Designing an antibody Fv against a thioredoxin domain-containing protein

The target is a thioredoxin domain-containing protein from Bacteria candidate phyla, possibly a single domain of it: MKIIKIGAKWCPGCIVMKPRWKEIEEKDTALKTVYYDFDENKKEIQEYVKKGSNLPVFIFIGEDGKELERLQGEVTAEILLGLIKKYKNK

The starting Fv, numbered sequentially along each chain, is: VH: EVQLVESGGGLVQPGGSLRLSCAASGFTLRVYTMHWVRQSPGKGLEWVARILVVKDYKRYADSVKGRFTISADTSKNTAYLQMNSLRAEDTAIYYCSRDYSKSDFAMGYWGQGTLVTVSS VL: DIQMTQSPILLSASVGDRVTITCRASQDIYLGVAWYQQRTNGSPRLLIYSDSNLQSGVPSRFSGSRSGTDFTLTISSLQPEDIADYYCQQSTSKSVTFGAGTKVEIK

Predicted starting complex, target first:
Amino acid sequence: MKIIKIGAKWCPGCIVMKPRWKEIEEKDTALKTVYYDFDENKKEIQEYVKKGSNLPVFIFIGEDGKELERLQGEVTAEILLGLIKKYKNK
Amino acid sequence: EVQLVESGGGLVQPGGSLRLSCAASGFTLRVYTMHWVRQSPGKGLEWVARILVVKDYKRYADSVKGRFTISADTSKNTAYLQMNSLRAEDTAIYYCSRDYSKSDFAMGYWGQGTLVTVSS
Amino acid sequence: DIQMTQSPILLSASVGDRVTITCRASQDIYLGVAWYQQRTNGSPRLLIYSDSNLQSGVPSRFSGSRSGTDFTLTISSLQPEDIADYYCQQSTSKSVTFGAGTKVEIK
């Protein structure tokens, strides 16, 4: 399972989520996460971000490349950890 | 409860200056985007400026760039709009607003506005 | 900057009518559009965010949608308390743009 994180420098929710992800990733060094900037990574944004979305966006992708689940905006660390556990070997 | 209260509006001559304040309560400014939006008499809404407070990331409408400065003081939980070189077309009610908790790109909370009149 | 061309400027309808307000963007908009209501002598109030999501406390007769660069606010059954001005709004990393507004009144 891989997690795509999408944010922007001008995005308040992205600022809130940065320390939450930092703590999660430090405790789970095997977790695969990738970050794309909404303004700087336009090709990846077109591929992963649906029109009308809010930021940040978090996309859980299975080992088969299929999207498992998607979140938008601020989410608690509890929610993120629950989804990481749910999708750990998918 | 989130509240925003604007102050500092008034009558000023062209070329003059005013500073508007937006006192916030029910939240702390640090991780929010604060906006100023104005509305001329009988007209629509016009975005003026925004600041992502913690990063001091500021953006301005082209109509005010170089004349207006948005800022925030987290110790007073207050945002400001410094308006210099005022013109007649700057006459408007000035609202402050904060982003919406479920969408950073919508303005979920608005003050009551403060009137700025620029007249000879 | 992206322009938001809002129509109609004035909408006159009867109670119970289905009314539709449209904003057209001058180019593709990737992030969500918001809609606001402003009653006489009042501050703007958020109705819709992210194209189609209702703000808490907004009646379900309000809905929003996107089709390409066209964005629509619909009131399924107009009520007397819906007399107000309505605005669409978009954002980019550089700026924020409102539509010019639609005045809704009862016949």

Nothing here is measured in a laboratory, and every structure and outcome is a computed prediction.

We begin with the starting design as the reference and make VL Ser93Lys. This CDR-L3 serine rests against target Trp10. Under this variant, interaction with the target is predicted to be strongly disfavoured. No reliable bound pose emerges, so there are no new contacts to read. Lysine is long and charged, and the space beside the tryptophan may be too tight for it.

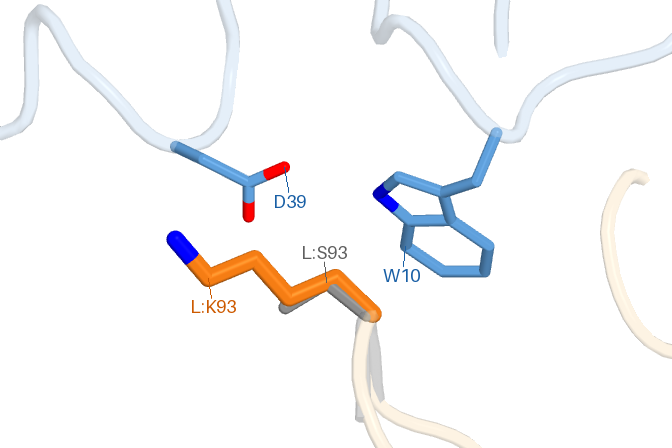
VL Ser93Lys is overlaid on the reference pose near target Trp10 and Asp39, with the old side chain gray, the new one orange and target residues blue. Here and below, any dashes link polar atoms that lie close in one sampled model; a bond that most other predictions lack is treated as absent in the text.

The next variant is VH Phe105Val/VL Gly32Lys. The CDR-H3 phenylalanine lies against target Trp10, Asn54 and Leu55, while the CDR-L1 glycine shares a backbone hydrogen bond with target Ser53. The double substitution greatly reduces predicted affinity, and the complex cannot be placed with confidence. Valine offers less hydrophobic surface, and lysine adds bulk where the backbones approach closely. Either could be responsible.

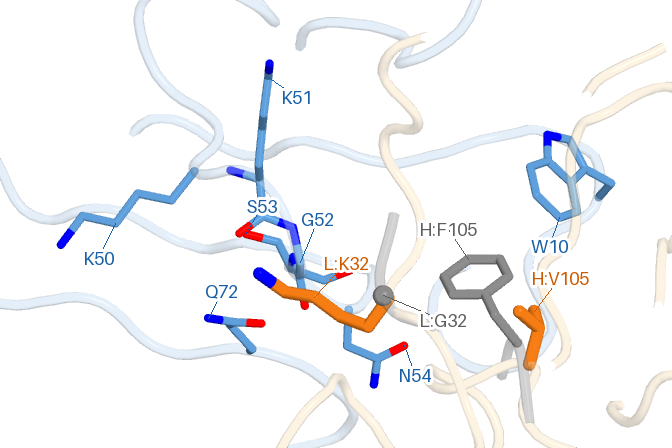
VH Phe105Val/VL Gly32Lys is overlaid on the reference pose, with target Trp10, Lys50 to Asn54 and Gln72.

Now consider VL Leu31Val/Ser93Tyr. The leucine, in CDR-L1, nestles against target Trp10, Phe38 and Leu55, and the serine touches the same tryptophan. The computed call is that binding is much weakened relative to the reference, with no dependable pose. Valine may fall short of the hydrophobic patch, or tyrosine may crowd it. The pair cannot tell us which.

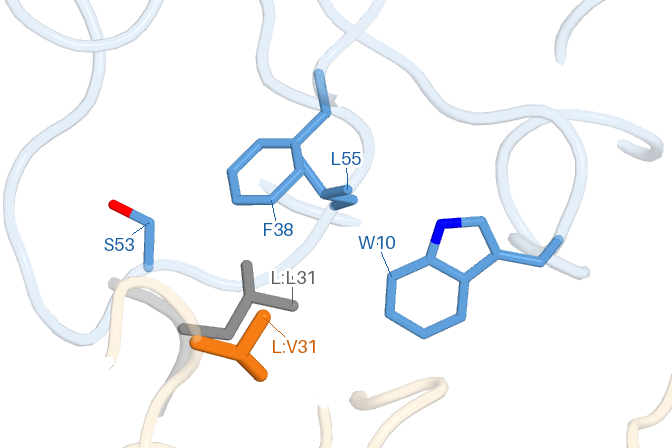
The VL Leu31Val edit is overlaid on the reference pose beside target Trp10, Phe38, Ser53 and Leu55.

VL Ser93Phe changes only the serine next to target Trp10. For this variant, predicted affinity falls far below that of the reference, and the binding arrangement is uncertain. An aromatic ring can be a good partner for tryptophan, but it needs room. Since charged and nonpolar replacements fare alike, size is the likelier problem.

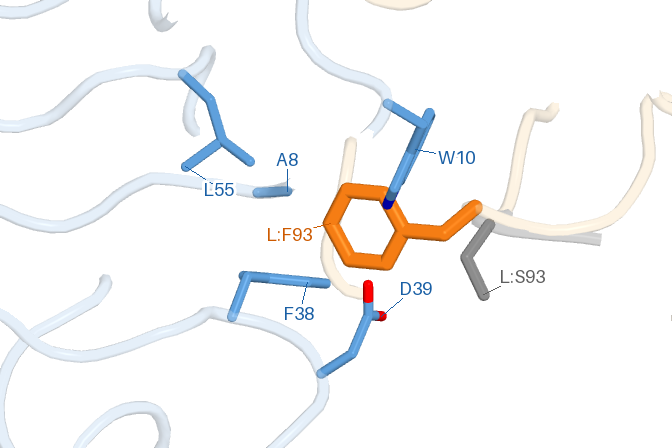
VL Ser93Phe is overlaid on the reference pose among target Ala8, Trp10, Phe38, Asp39 and Leu55.

VL Ile29Pro alters a CDR-L1 residue that only grazes target Lys51. With this edit, interaction is expected to be heavily disfavoured, and no convincing pose is found. So faint a contact does not explain the loss. Proline restricts the backbone and removes its amide hydrogen, which may distort the loop that presents VL Tyr30 and Leu31 to the target.

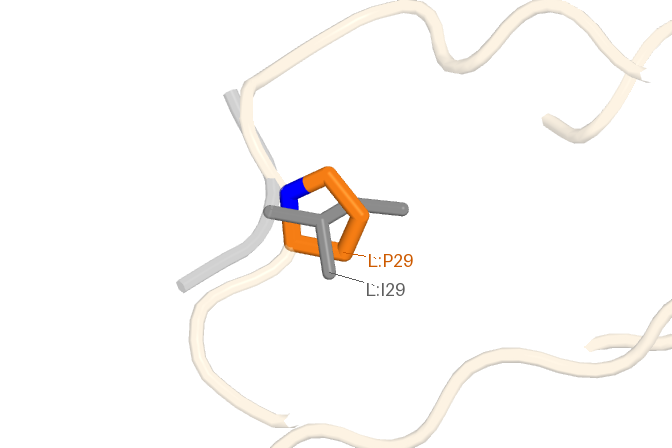
VL Ile29Pro is overlaid on the reference pose, with no target residue near enough to draw.

VH Phe105Asn replaces the ring that meets target Trp10, Asn54 and Leu55, this time as a single edit. The substitution reduces predicted affinity and leaves the pose in doubt. A small polar amide probably cannot cover the tryptophan and leucine as phenylalanine does. A need for a large hydrophobic group would also fit the earlier variant containing valine here.

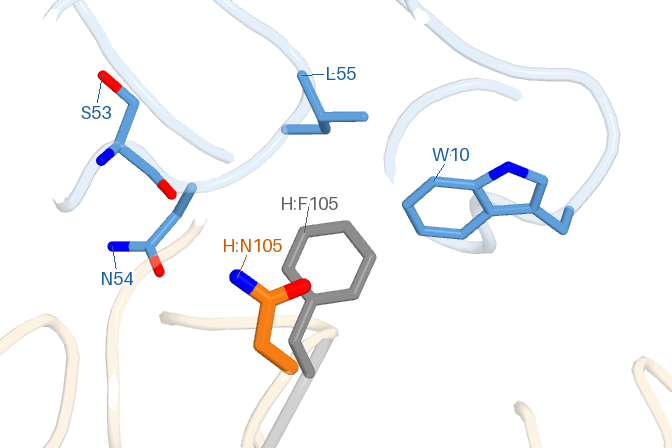
VH Phe105Asn is shown with target Trp10, Ser53, Asn54 and Leu55.

VL Asp51Arg reverses a charge in CDR-L2, where the aspartate lies at the fringe of target Lys51 and Gly52. Modelled binding is greatly weakened relative to the reference, and no trustworthy complex results. This target loop carries both Lys50 and Lys51, so a bulky positive residue may be repelled or simply fail to fit.

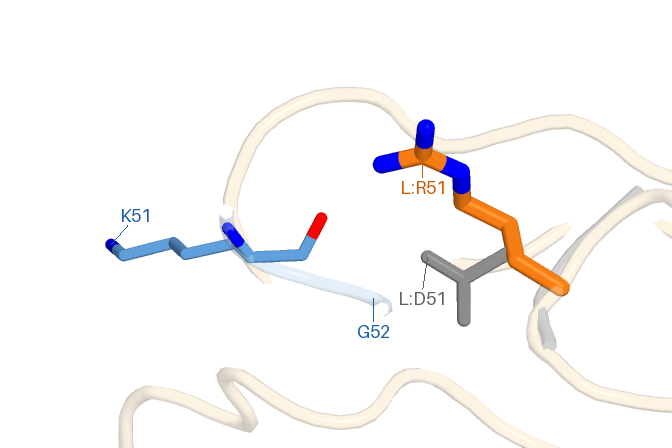
VL Asp51Arg is overlaid on the reference pose next to target Lys51 and Gly52.

VL Ser52Asn/Ser93Lys combines an edit at a CDR-L2 serine that has no lasting target contact with the lysine edit beside target Trp10. For this variant, predicted affinity drops sharply, again without a reliable pose. VL Ser93Lys does as much alone, so we learn only that the asparagine does not rescue it.

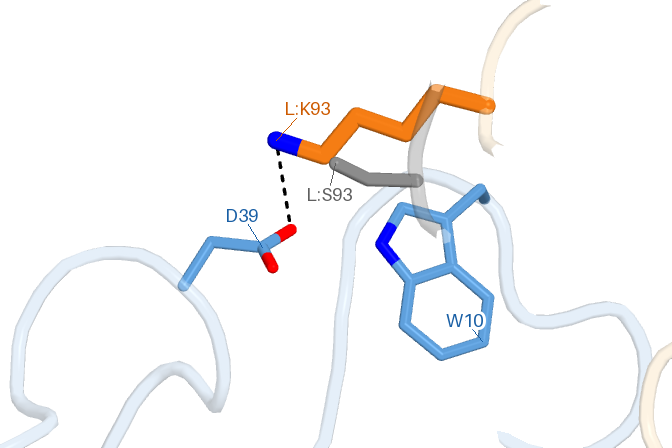
The VL Ser93Lys edit is shown with target Trp10 and Asp39.

VH Asp104Asn turns a CDR-H3 carboxylate into an amide. The aspartate sits against target Pro12 and hydrogen-bonds to the backbone of target Gly13. Under this variant, interaction is predicted to be strongly favoured, and it becomes the reference. The asparagine takes different partners: it lies against target Trp10, Asn54 and Leu55, bonds through its own backbone to Asn54, and bonds to the backbone of Leu55. Elsewhere, VL Ser93 gains hydrogen bonds to target Trp10 and Asp39, and VL Asp28 settles against target Lys51. A neutral amide is cheaper to bury than a charge and can donate as well as accept hydrogen bonds, which plausibly suits this exposed target backbone.

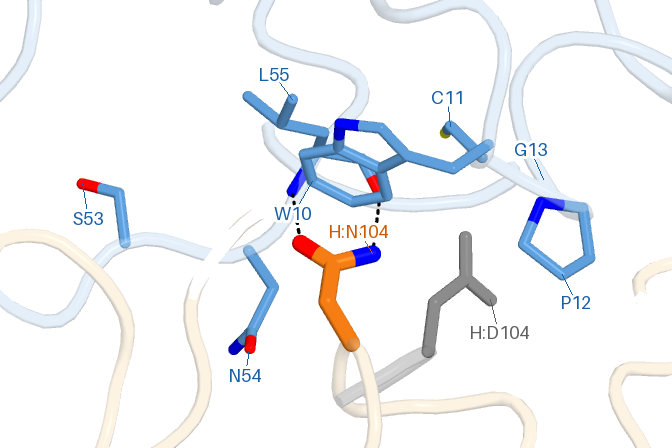
VH Asp104Asn is shown with target Trp10 to Gly13 and Ser53 to Leu55.

On this new reference we make VL Leu31Gln/Ser93Ala. The leucine now contacts target Trp10 and Phe38, and the serine touches Trp10 while hydrogen-bonding to it and to target Asp39. The substitutions greatly reduce predicted affinity, and no pose is well supported. Glutamine brings a polar group to an aromatic patch, while alanine lacks the serine hydroxyl. Both are plausible costs, but neither is isolated.

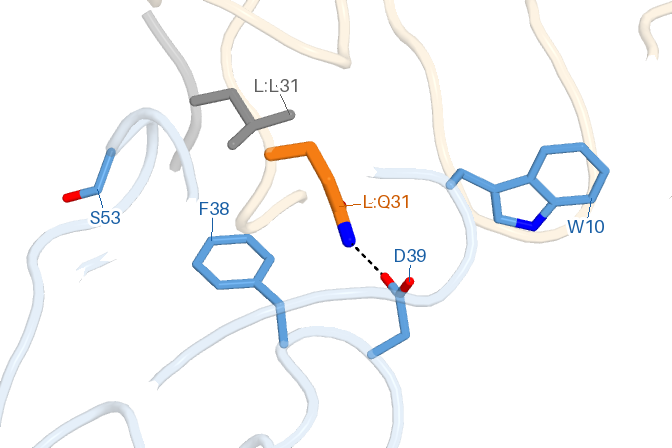
The VL Leu31Gln edit is shown with target Trp10, Phe38, Asp39 and Ser53.

VH Lys102Arg keeps a positive charge in CDR-H3, at a residue whose backbone hydrogen-bonds to target Asn54. The computed call is improved binding, and the edit joins VH Asp104Asn in the reference. The arginine lies along target Pro12, Val16 and Glu74, forms a salt bridge with Glu74, and makes a backbone-to-backbone hydrogen bond with target Gly13.

Its neighbours adjust as well. VH Ser103 trades its bond to target Asn54 for bonds to the backbone of target Leu55, and VH Val31 reaches target Pro12. VH Asn104 gives up its contact with target Trp10 and its backbone bond to Asn54. The longer reach and broad guanidinium group of arginine probably anchor the loop at the glutamate, outweighing those losses.

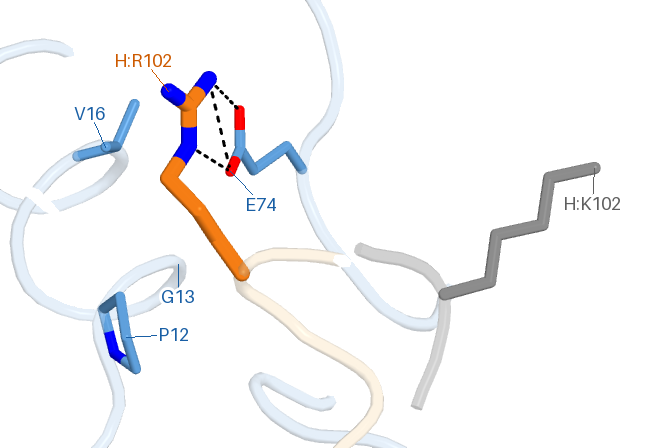
VH Lys102Arg is shown with target Pro12, Gly13, Val16 and Glu74, the earlier binder overlaid on the new pose.

VH Tyr32Gly removes a CDR-H1 ring that only brushes target Pro12. For this variant, predicted affinity falls relative to the reference. Glycine remains just as marginal to the proline, but VH Val31 loses its contact there, and VH Arg102 and Ser103 lose their backbone-to-backbone bonds with the target. VH Asn104 recovers earlier contacts, evidently without making up the difference. The tyrosine may therefore act by supporting the neighbouring loops.

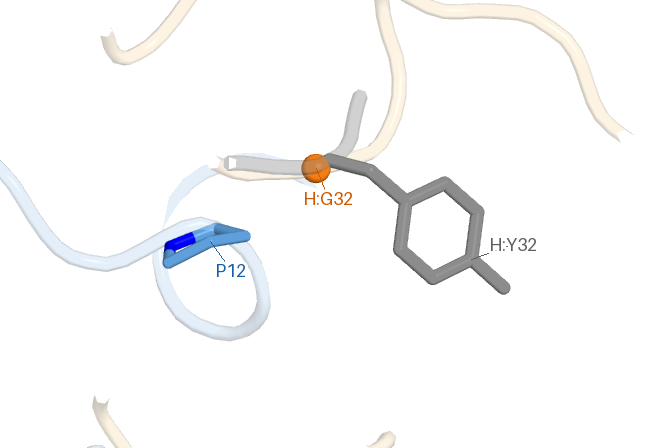
VH Tyr32Gly is shown with target Pro12.

VL Gly32Ile places a branched side chain at a glycine that now lightly touches target Gly52 and Ser53. Under this variant, interaction is expected to be strongly disfavoured, and no credible pose remains. There is probably little room for a side chain against this target loop, a reading that also fits the earlier variant with lysine here.

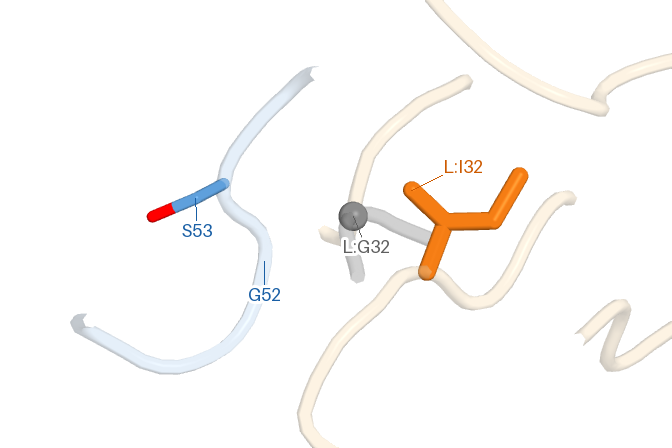
VL Gly32Ile is shown with target Gly52 and Ser53.

VL Leu31Glu changes the leucine that contacts target Trp10, Phe38 and Leu55 in the current reference. The substitution lowers predicted affinity. Glutamate keeps only the Phe38 contact and brings its charge close to target Asp39. VH Tyr57 picks up target Lys9, while VH Val31 loses target Pro12. Poorer hydrophobic cover and charge repulsion are the likely costs, and the former could apply to valine and glutamine here too.

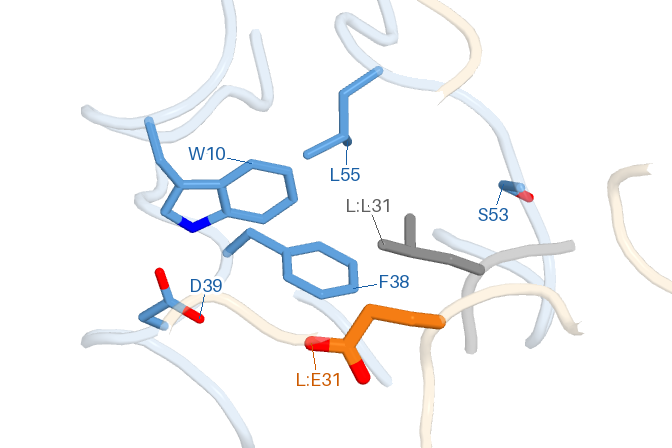
VL Leu31Glu is shown with target Trp10, Phe38, Asp39, Ser53 and Leu55.

VH Leu52His alters a CDR-H2 residue that spans target Trp10, Pro12 and Ile15. Modelled binding is weakened relative to the reference. Histidine retains only Pro12, and VH Val31 loses that proline, although VL Asp28 gains contact with target Lys51. The flat, more polar imidazole seems to match this nonpolar surface less well than leucine.

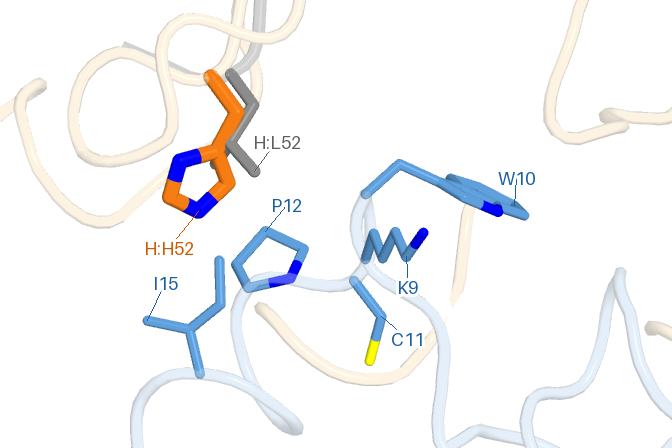
VH Leu52His is shown with target Lys9 to Pro12 and Ile15.

VL Thr92Asp/Ser95Ala changes two CDR-L3 residues, neither of which keeps a steady contact with the target. For this variant, predicted affinity rises, and both edits enter the reference. The aspartate just reaches target Trp10, and the alanine stays out of contact. These contacts do not explain the gain. A subtle change in loop shape is possible, and neither edit can be credited alone.

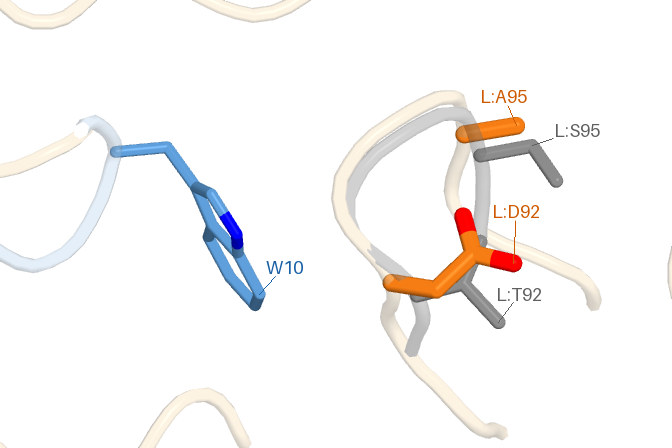
VL Thr92Asp/Ser95Ala is shown with target Trp10.

The best design overall thus carries VH Lys102Arg/Asp104Asn and VL Thr92Asp/Ser95Ala. It has a confidently modelled interface and is predicted to bind far better than the start.

Its sequence is: VH: EVQLVESGGGLVQPGGSLRLSCAASGFTLRVYTMHWVRQSPGKGLEWVARILVVKDYKRYADSVKGRFTISADTSKNTAYLQMNSLRAEDTAIYYCSRDYSRSNFAMGYWGQGTLVTVSS VL: DIQMTQSPILLSASVGDRVTITCRASQDIYLGVAWYQQRTNGSPRLLIYSDSNLQSGVPSRFSGSRSGTDFTLTISSLQPEDIADYYCQQSDSKAVTFGAGTKVEIK

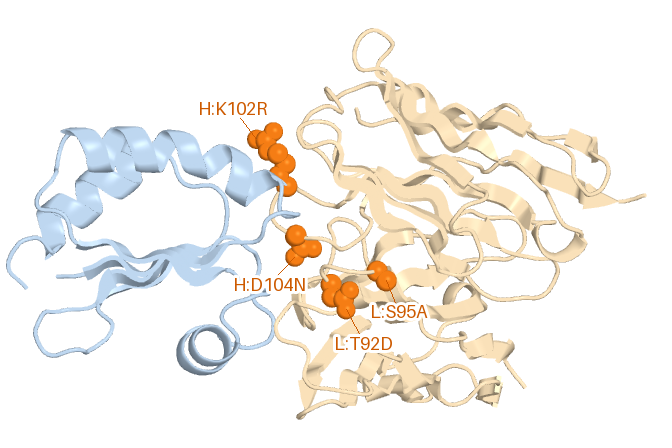
The whole final complex is shown with the target pale blue, the binder pale orange and the side chains that differ from the start as orange spheres.

What the predictions favour against this target is hydrophobic cover around its Trp10, with polar contacts along the adjoining loops. VH Phe105 supplies a large ring against target Trp10, Cys11 and Leu55, and VL Leu31 covers target Trp10, Phe38 and Leu55. Leucine is also preferred to histidine at VH position 52, by target Pro12. In CDR-H3, the predictions favour arginine at 102, reaching target Glu74, and a neutral amide at 104, by target Asn54, with VH Ser103 bonding to the backbone of target Leu55.

VL Tyr30 lies against target Phe38, Ile45, Gln46, Val49 and Lys51 and pairs its backbone with target Gly52 and Ser53, while VL Asp28 forms a salt bridge with target Lys51. Both feature in the modelled interface, though no variant tests them.

The predictions favour keeping VL Gly32 and Ser93 small and retaining the ring of VH Tyr32. They argue against proline at VL 29, arginine at VL 51 near the target's lysines, an acid at VL 31 near target Asp39, and polar replacements for the hydrophobic residues that surround target Trp10.